Side-chain substitutions in a minibinder designed against TusD

The starting design is an 88-residue minibinder that meets its target, the sulfurtransferase complex subunit TusD from an uncultured Pseudoteredinibacter species, with a strand and a helix. All structures and binding effects described here are predictions from modelled interfaces, not measurements.

Target sequence: MNYLINVTAPPSSQTSLSALRFCQALLKKGHNISRVFFYGDGVYNANSLLSPPTDENNMEQLWRDFGGNEQVELVVCIAAAVRRGLLNEEEAKRYNKPASNIQAPFIVSGLGQMIEGAVLADRSLTFS

Starting binder sequence: GVKFNRKGGSVYELPDDFPIDPNVKNDKELEKQLKKLIKIIKKQLKNVPDDFEREAFIEVQQQNFLDFAKAKGFPKFTPKKIKELFDQ

Structure prediction before any mutation:
């Protein structure tokens, strides 16, 4: 079964970690995850500047490793990211900002890709 | 947490927080609180018809319990013990 996973929970919420663990459990059981969408406060999970204490999880690092290890696309809502001060290199240039804080494998996209992903998936779950 | 599938899939809510009292003092009190939480989880899972989604959610909750027990110094709450509590 092919899943679309939406995350609106920020990295400070246990729900982000629970979403990651749910994704890992689904893959272990033989299901597929086409994309993980981050929107609302969930876009903060893509912040490459997150620097929690060493005894706490770095959710950006965990999501990054998950996407790379499992070959799952990590998609950040561009409107939610920009208004929260989260920019990839391309958007940083567009807004004339001196730096960017979203990096590969996170990609940015608009609502159109979210709708397209929802249409193609068998199941869609939201963690918030 | 929140749910949904636009193509007629299952709808269920995931817990937002881990409701174990962080000031739990001993193994007996922790086990009592875990049993209460497990009952709540199982009640919520009645609304989730997909077996794989139920199993995945249970695995997430078992790992969350294990992390709590390790962080708070409750070594008797091993993966096996936590699974046994869910199977009751």
């Amino acid at each position: 079964m092919n899943y679309l996973i939406n995350v609106t929970a920020p990295p400070s919420s246990q729900t982000s970690l629970s979403a990651l663990r749910f994704c890992q459990a689904l893959l272990k059981k033989g299901h597929n995850i086409s994309r993980v969408f981050f929107y609302g406060d969930g876009v903060y999970n893509a912040n490459s500047l997150l620097s929690p204490p060493t005894d706490e999880n770095n959710m950006e690092q965990l999501w990054r490793d998950f996407g790379g290890n499992e070959q799952v696309e990590l998609v950040v809502c561009i409107a939610a990211a920009v208004r929260r001060g989260l920019l990839n290199e391309e958007e940083a240039k567009r807004y004339n900002k001196p730096a960017s804080n979203i990096q590969a494998p996170f990609i940015v996209s608009g609502l159109g890709q979210m709708i397209e992903g929802a249409v193609l998936a068998d199941r869609s779950l939201t963690f918030s | 947490g929140v749910k949904f599938n636009r193509k007629g899939g299952s709808v269920y809510e995931l817990p937002d927080d881990f409701p174990i009292d962080p000031n739990v003092k001993n193994d007996k009190e922790l086990e009592k609180q875990l049993k209460k939480l497990i009952k709540i989880i199982k009640k919520q899972l009645k609304n989730v018809p997909d077996d794989f989604e139920r199993e995945a959610f249970i695995e997430v909750q078992q790992q969350n319990f294990l992390d709590f027990a390790k962080a708070k110094g409750f070594p008797k709450f091993t993966p096996k013990k936590i699974k046994e509590l869910f199977d009751q």

The binder's first strand pairs with a target strand through backbone hydrogen bonding between binder Asn5 and target Ser124. Its second helix lies across a target helix, setting Ala56 and Val60 against target Phe22. Salt bridges surround this patch: binder Asp50 and Glu53 with target Arg123, binder Glu55 and Glu59 with target Lys29, and binder Asp67 with target Arg21. Each step alters the parent sequence, meaning the best design so far, and is compared with it.

The first step puts glutamate in place of Val2, and the variant comes out behind in the prediction. Val2, on the first strand, only grazes target Thr126 and Phe127, and the variant has no reliably modelled pose. A charge may be unwelcome beside the aromatic ring, or valine's preference for strands may be missed. Val2 stays.

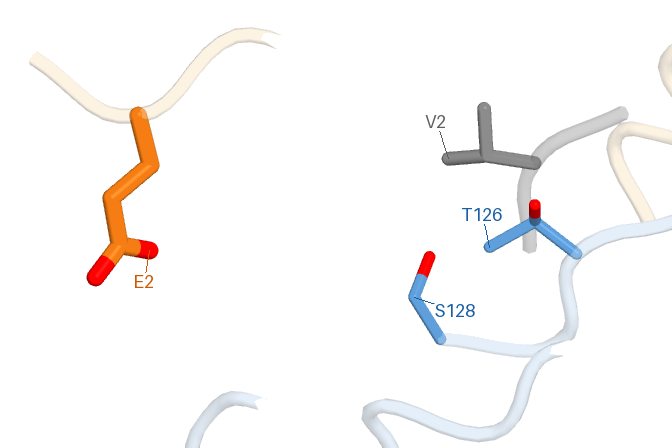
Glutamate in place of Val2, overlaid on the parent's pose near target Thr126 and Ser128, with the old side chain gray, the new one orange and target residues blue. Throughout, dashed lines are the polar contacts of just the one model drawn; the discussion ignores those that don't recur across predictions.

Histidine in place of Lys7, together with methionine in place of Phe52, leaves the prediction about level. In the loop after the first strand, Lys7 hydrogen-bonds to the backbone of target Val119, whereas histidine bonds to Ala118, Val119 and Ala121 and packs along Val119 to Asp122. On the helix, Met52 keeps phenylalanine's contact with target His31 and adds Lys29. The extra contacts bring no net predicted gain, and neither substitution is kept.

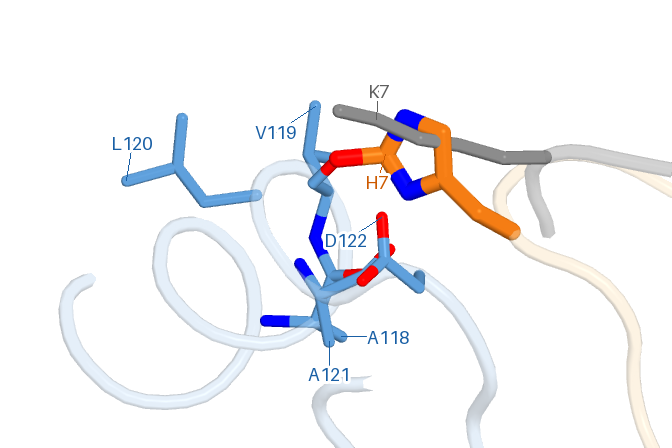
Histidine in place of Lys7, beside target residues Ala118 to Asp122.

With asparagine in place of Glu59, the design falls behind in the prediction. Glu59 reaches from the helix to form a salt bridge with target Lys29, which a neutral amide cannot do. The variant cannot be placed with confidence, so the lost bridge is not shown to be the cause; asparagine's poor fit to helices is another possibility. Glu59 is retained.

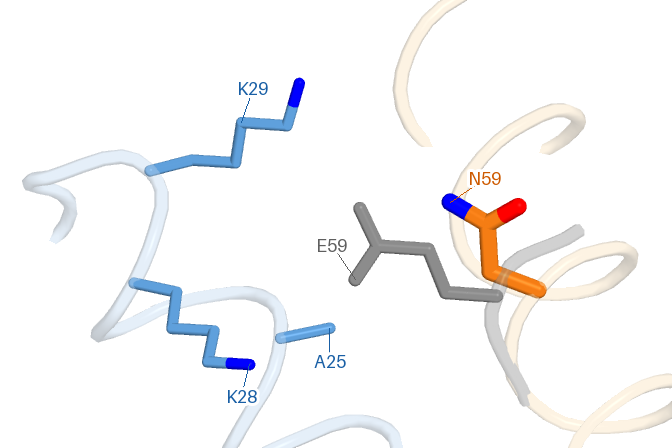
Asparagine in place of Glu59, near target Ala25, Lys28 and Lys29.

Phenylalanine in place of Val2 and serine in place of Phe18 together come out behind in the prediction. Val2 lies lightly against the target strand, loop residue Phe18 has no persistent target contact, and the variant's pose is uncertain. A ring at position 2 may be too bulky, or Phe18 may support the binder's own fold. Both substitutions are dropped.

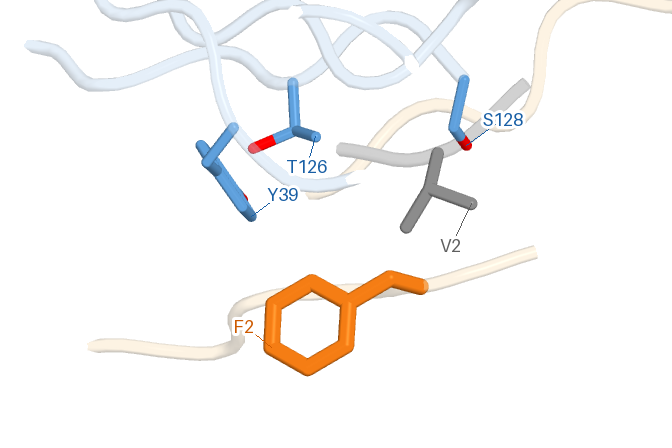
Phenylalanine in place of Val2, overlaid on the parent's pose near target Tyr39, Thr126 and Ser128.

The next step puts asparagine in place of Asp67, and the prediction ranks it behind the parent sequence. Asp67, on the helix, forms a salt bridge with target Arg21. Asparagine has nearly the same shape without the charge, which suggests that the charge pairing matters, although no dependable pose is available to confirm this. Asp67 stays.

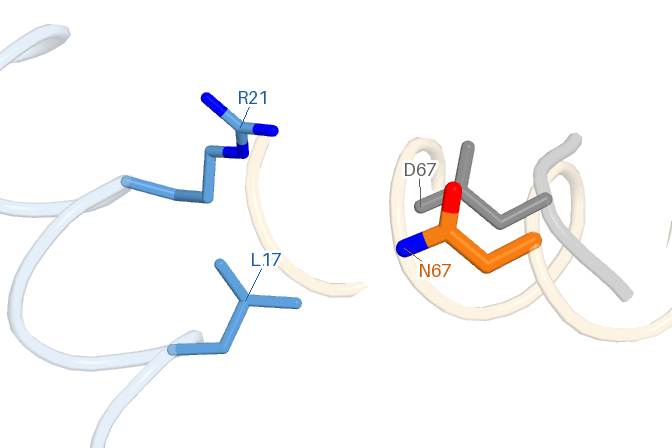
Asparagine in place of Asp67, near target Leu17 and Arg21.

Alanine in place of Lys7, combined with histidine in place of Tyr12, trails in the prediction. Alanine's methyl group cannot reproduce a side-chain hydrogen bond to the backbone of target Val119. Tyr12, on the second strand, makes no lasting target contact but could help organize the binder. The pose is unresolved, neither substitution can be singled out, and both are discarded.

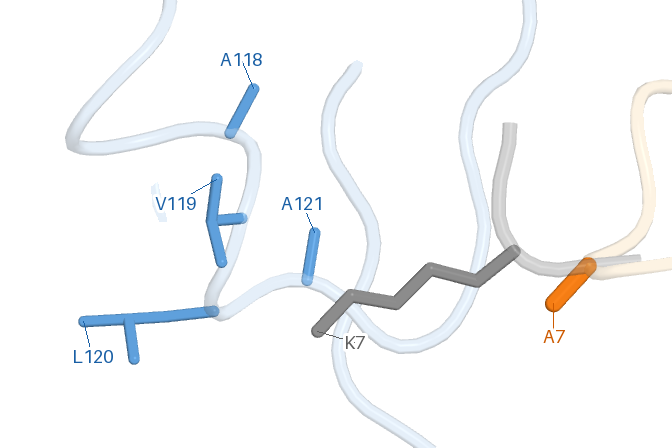
Alanine in place of Lys7, beside target residues Ala118 to Ala121.

Arginine in place of Lys3 and tyrosine in place of Arg6 come out far ahead in the prediction. Both lie on the first strand. Lys3 only brushes target Thr126, whereas Arg3 pairs with it backbone to backbone. Arg6 has no regular target contact, while Tyr6 packs against target Arg123. Elsewhere, binder Val2 gains packing on target Leu125, Lys7 bonds to the backbone of target Ala121, and target Ser18 exchanges a hydrogen bond with binder Asn64 for one with Asp16. The strand appears better seated, perhaps partly because a ring suits Arg123 better than a like charge does. The credit belongs to the pair, and both enter the parent sequence.

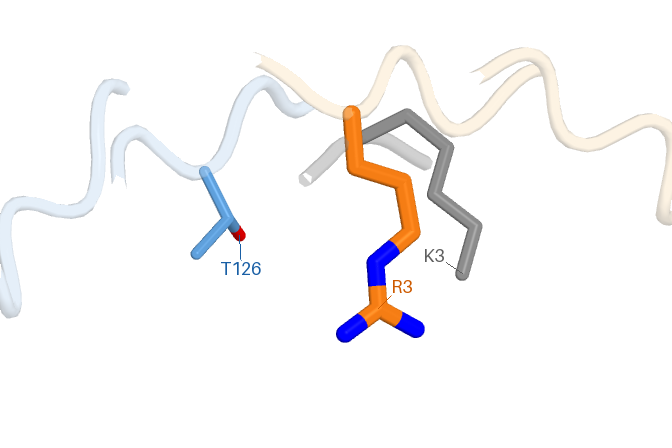
Arginine in place of Lys3, beside target Thr126.

Glutamate in place of Asn5, tryptophan in place of Val60 and glutamine in place of Asn64 leave the design far behind in the prediction. In the parent sequence, Asn5 pairs with target Ser124, Val60 nestles against target Ser18, Arg21 and Phe22, and Asn64 hydrogen-bonds to target Gln14 and Arg21. No credible pose emerges for the variant. Tryptophan could overfill the space between the helices, but this step does not isolate that effect. The parent sequence stands.

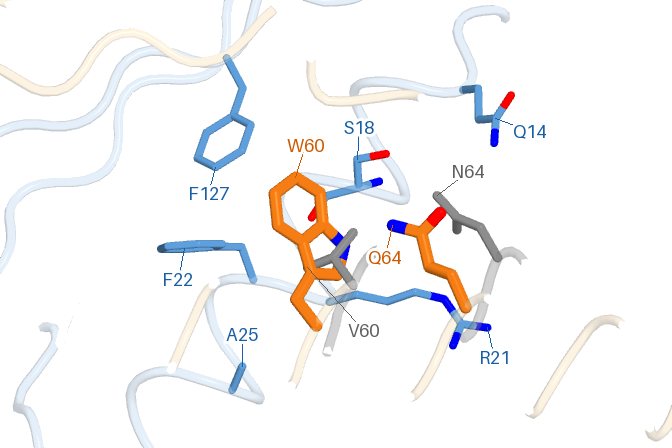
Tryptophan in place of Val60 and glutamine in place of Asn64, near target Gln14, Ser18, Arg21 and Phe22.

Glutamate in place of Asn5, now with asparagine in place of Asp17 and leucine in place of Gln63, comes out ahead in the prediction. Glu5 keeps the backbone pairing and packing with target Ser124, though it loses a further hydrogen bond to that residue. Loop residue Asn17 still rests on target Gln14, and Leu63 on target Arg21, whose aliphatic stem may suit a nonpolar neighbor. Binder Asp16 gains a backbone hydrogen bond to target Ser18, and Lys7 loses its bond to target Val119. These small shifts do not clearly explain the gain. All three substitutions are carried forward, and the tolerance of Glu5 points to position 60 or 64 as the earlier difficulty.

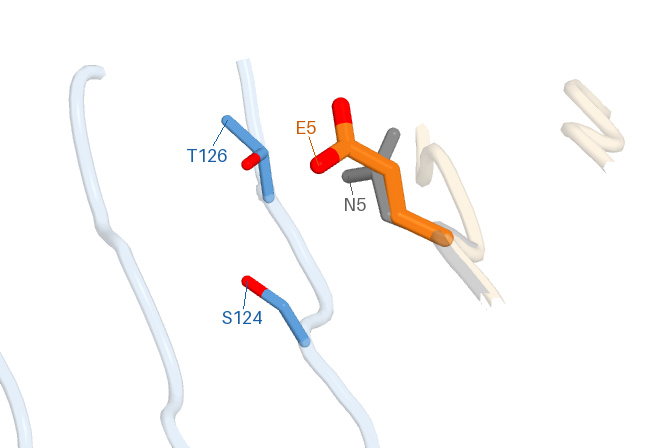
Glutamate in place of Asn5, beside target Ser124 and Thr126.

A step with valine in place of Phe57 and glutamate in place of Asp67 ends far behind in the prediction. Phe57 has only slight contact with target Phe22, so its ring may mainly support the helix within the binder. Glutamate preserves the charge facing target Arg21 but extends it by one carbon. Without a trustworthy pose, lost support and altered reach cannot be distinguished. Neither substitution is adopted.

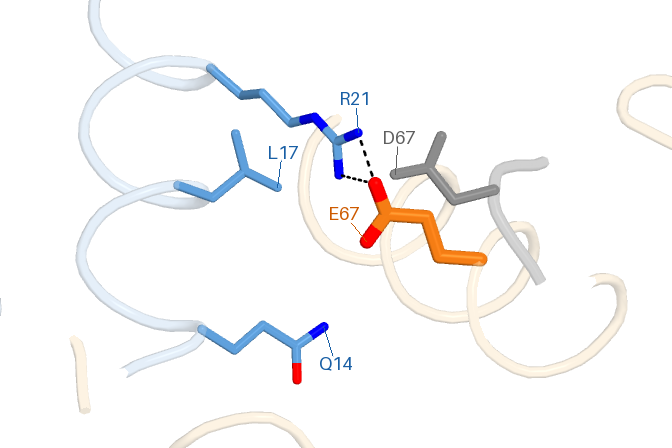
Glutamate in place of Asp67, near target Gln14, Leu17 and Arg21.

Histidine in place of Phe4, with tyrosine in place of Phe52, comes out far behind in the prediction. Phe4 projects from the first strand onto target Phe22 and Leu125, and Phe52 lies against target Lys29 and His31. The variant has no settled pose. A polar ring in the hydrophobic site of Phe4 is a plausible cause, though it is not tested alone. Both phenylalanines remain.

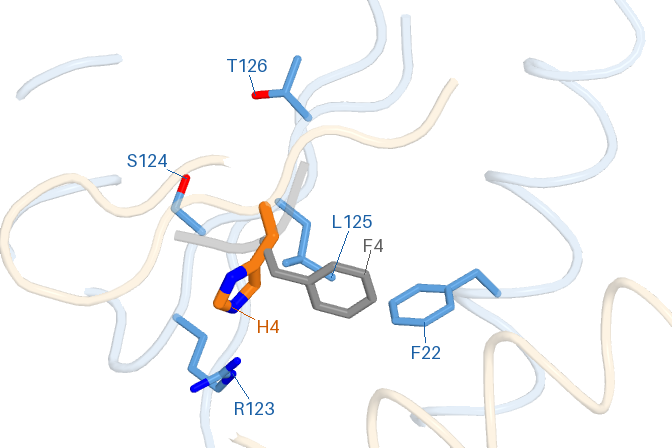
Histidine in place of Phe4, near target Phe22 and the strand from Arg123 to Thr126.

With leucine in place of Asp16 and serine in place of Glu53, the prediction puts the design far behind. Loop residue Asp16 hydrogen-bonds to target Thr15 and Ser18; leucine only packs against them and Phe127, while binder Asn64 regains its bond to Ser18. On the helix, Ser53 keeps glutamate's hydrogen bond to target Tyr3 but loses the packing there and the salt bridge with target Arg123. Either set of losses could contribute, and the pair is rejected.

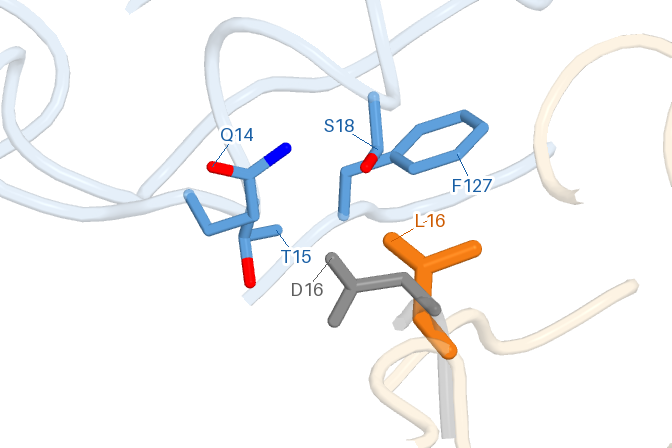
Leucine in place of Asp16, near target Gln14, Thr15, Ser18 and Phe127.

Alanine in place of Asp16 and histidine in place of Phe52 move the design ahead in the prediction. Ala16 retains only packing on target Thr15, but binder Asn17 takes over the hydrogen bonds to Thr15 and Ser18, and Asn64 also bonds to Ser18. His52 preserves the packing on target Lys29 and His31 and adds a hydrogen bond to His31. Both are kept. Asp16's bonds thus appear replaceable, which suggests that the previous step suffered from leucine's bulk or the loss of Glu53.

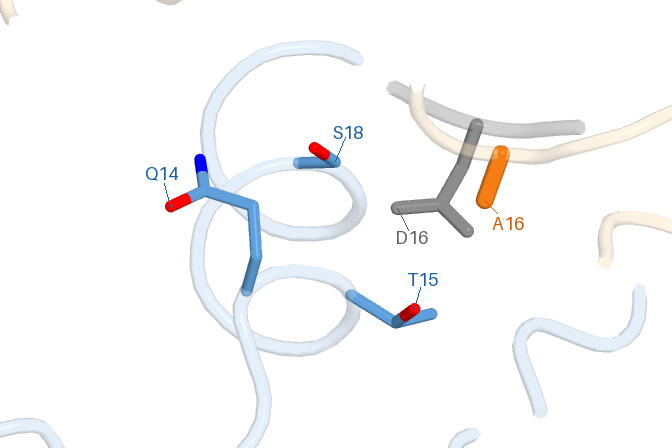
Alanine in place of Asp16, near target Gln14, Thr15 and Ser18.

Valine in place of Leu14 makes little difference to the prediction. Neither residue, on the second strand, holds a contact with the target. Binder Glu53 gains packing on target Phe22 and Arg123, while binder Phe4 and Ala56 lose theirs on target Phe22 and Ala25, respectively. These indirect changes may cancel, and Leu14 stays.

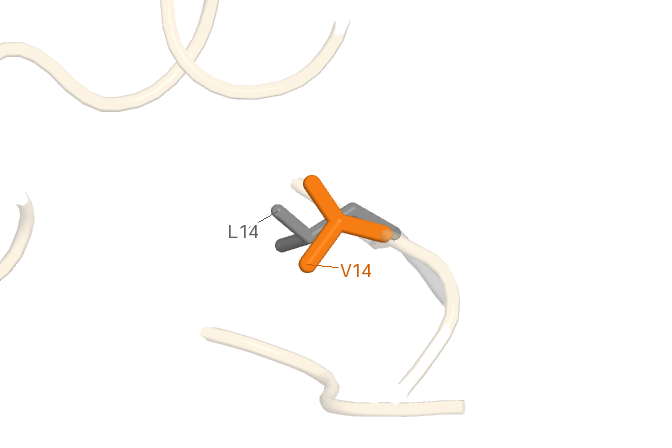
Valine in place of Leu14, with no target residue close enough to be drawn.

Tryptophan in place of His52, alongside serine in place of Glu59, comes out roughly even in the prediction. Trp52 still packs on target His31, but exchanges Lys29 for Met1 and hydrogen-bonds to Tyr3 instead of His31. Ser59 gives up the salt bridge with target Lys29 and scarcely reaches Ala25, against which binder Ala56 also stops packing. This edge of the interface seems accommodating, although opposing effects could be hidden. The parent sequence is unchanged.

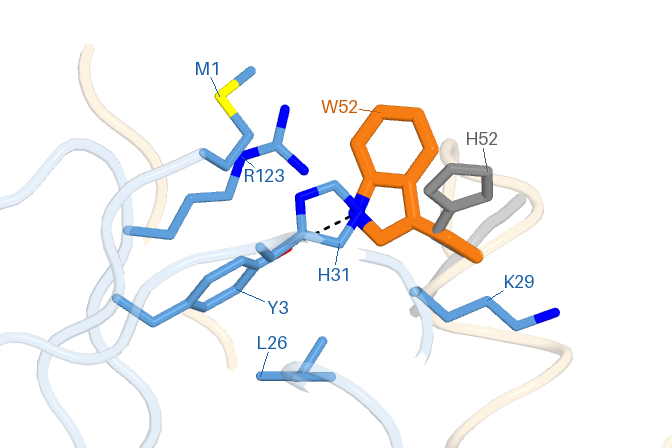
Tryptophan in place of His52, near target Met1, Tyr3, Lys29 and His31.

Arginine in place of Glu5 and aspartate in place of Asn64 come out behind in the prediction. Arg5 keeps the same contacts with target Ser124. Asp64 forms a salt bridge with target Arg21 and still bonds to Gln14, but loses Ser18. Binder Lys7 gains backbone pairing with target Asp122, and Ala56 loses its packing on target Ala25. The neutral amide may suit this polar cluster better than a second acid near binder Asp67, though Arg5 could also be responsible. Neither is retained.

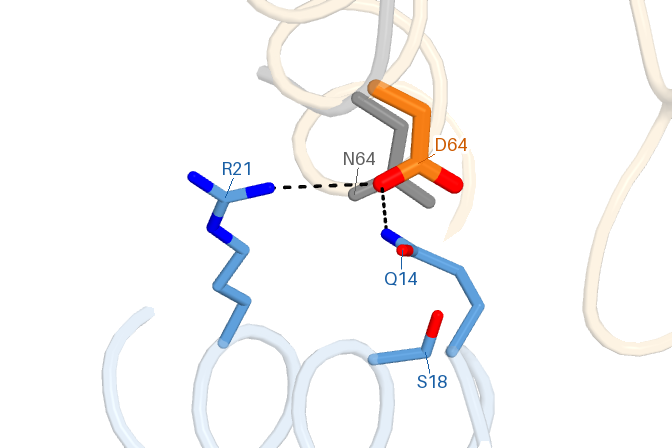
Aspartate in place of Asn64, near target Gln14, Ser18 and Arg21.

Glutamate in place of Asp50 comes out ahead in the prediction. This loop residue keeps its salt bridge with target Arg123 and now also packs on target Met1. Binder His52 shifts toward target Met1 and Tyr3, giving up its packing on Lys29 and its hydrogen bond to His31, while binder Ala56 picks up Lys29. The longer side chain apparently adds contact without sacrificing the charge pair. Glu50 joins the parent sequence.

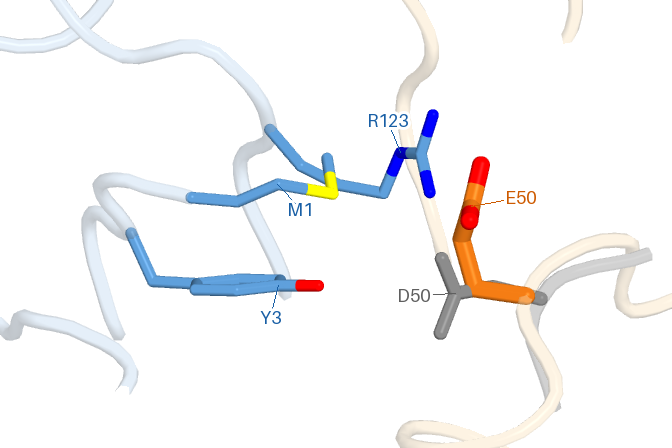
Glutamate in place of Asp50, near target Met1, Tyr3 and Arg123.

Leucine in place of Phe57 puts the design behind in the prediction. Leucine packs on target Phe22 more fully than phenylalanine does, yet binder Ala16, Ala56 and Asn64 lose their contacts with target Thr15, Lys29 and Gln14, respectively. The larger ring may hold the binder in a shape that serves the whole interface, a reading consistent with the earlier variant containing valine here. Phe57 stays.

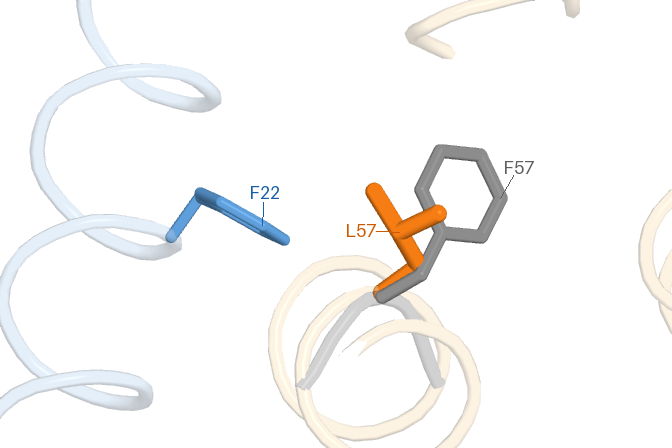
Leucine in place of Phe57, beside target Phe22.

Serine in place of Glu59, this time alone, comes out about level in the prediction. The salt bridges with target Lys28 and Lys29 give way to a faint contact with Ala25, and binder Ala56 no longer packs on Lys29. The bridges therefore seem dispensable, and charge loss alone does not account for the earlier setback with asparagine. Glu59 remains.

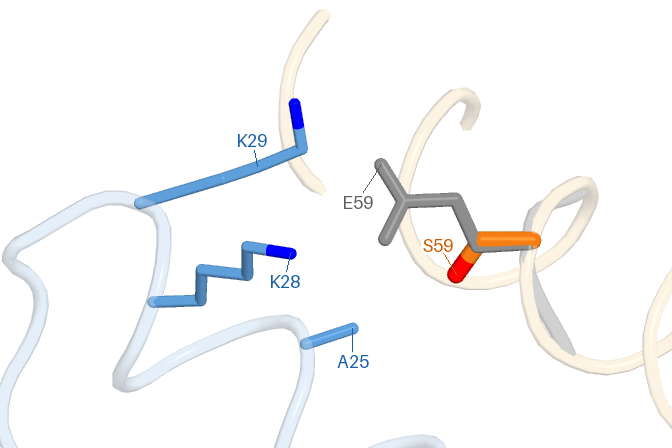
Serine in place of Glu59, near target Ala25, Lys28 and Lys29.

The best design overall is the parent sequence reached with Glu50, which also carries Arg3, Glu5, Tyr6, Ala16, Asn17, His52 and Leu63. It comes out far ahead of the starting design in the prediction, with a confidently modelled interface.

Final binder sequence: GVRFEYKGGSVYELPANFPIDPNVKNDKELEKQLKKLIKIIKKQLKNVPEDHEREAFIEVQQLNFLDFAKAKGFPKFTPKKIKELFDQ

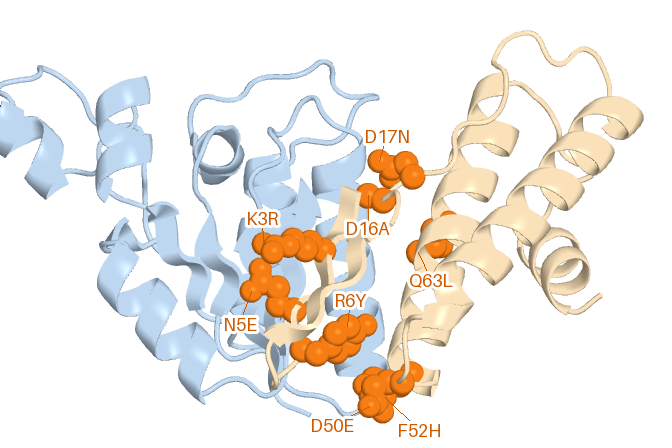
The whole final complex, with the target pale blue, the binder pale orange and side chains that differ from the start as orange spheres.

The predictions favor a binder that extends the target's sheet, with the backbones of binder residues 1, 3 and 5 pairing with target Ser128, Thr126 and Ser124. The largest gain comes with Arg3 and Tyr6 together, the tyrosine lying on target Arg123. The favored hydrophobic center has binder Val2 and Phe4 on target Leu125, and Phe4 with the compact Ala56 and Val60 on target Phe22, apparently supported by Phe57. Around it, the predictions favor glutamates at binder positions 50 and 53 for target Arg123, aspartate at 67 and leucine at 63 for target Arg21, and a small residue at 16 with neutral amides at 17 and 64 for the polar patch of target Gln14, Thr15 and Ser18. Binder position 52 accepts several large side chains, and 59 tolerates serine.

The predictions disfavor glutamate at binder position 2, asparagine at 59 or 67, and leucine at 57. On weaker evidence from combined substitutions, they also argue against bulk at 2, 16 or 60, a polar ring at 4, a short side chain at 7 or 53, and replacing Asn64. An added contact or salt bridge does not by itself improve predicted binding, and the favored substitutions leave the strand pairing and hydrophobic center intact.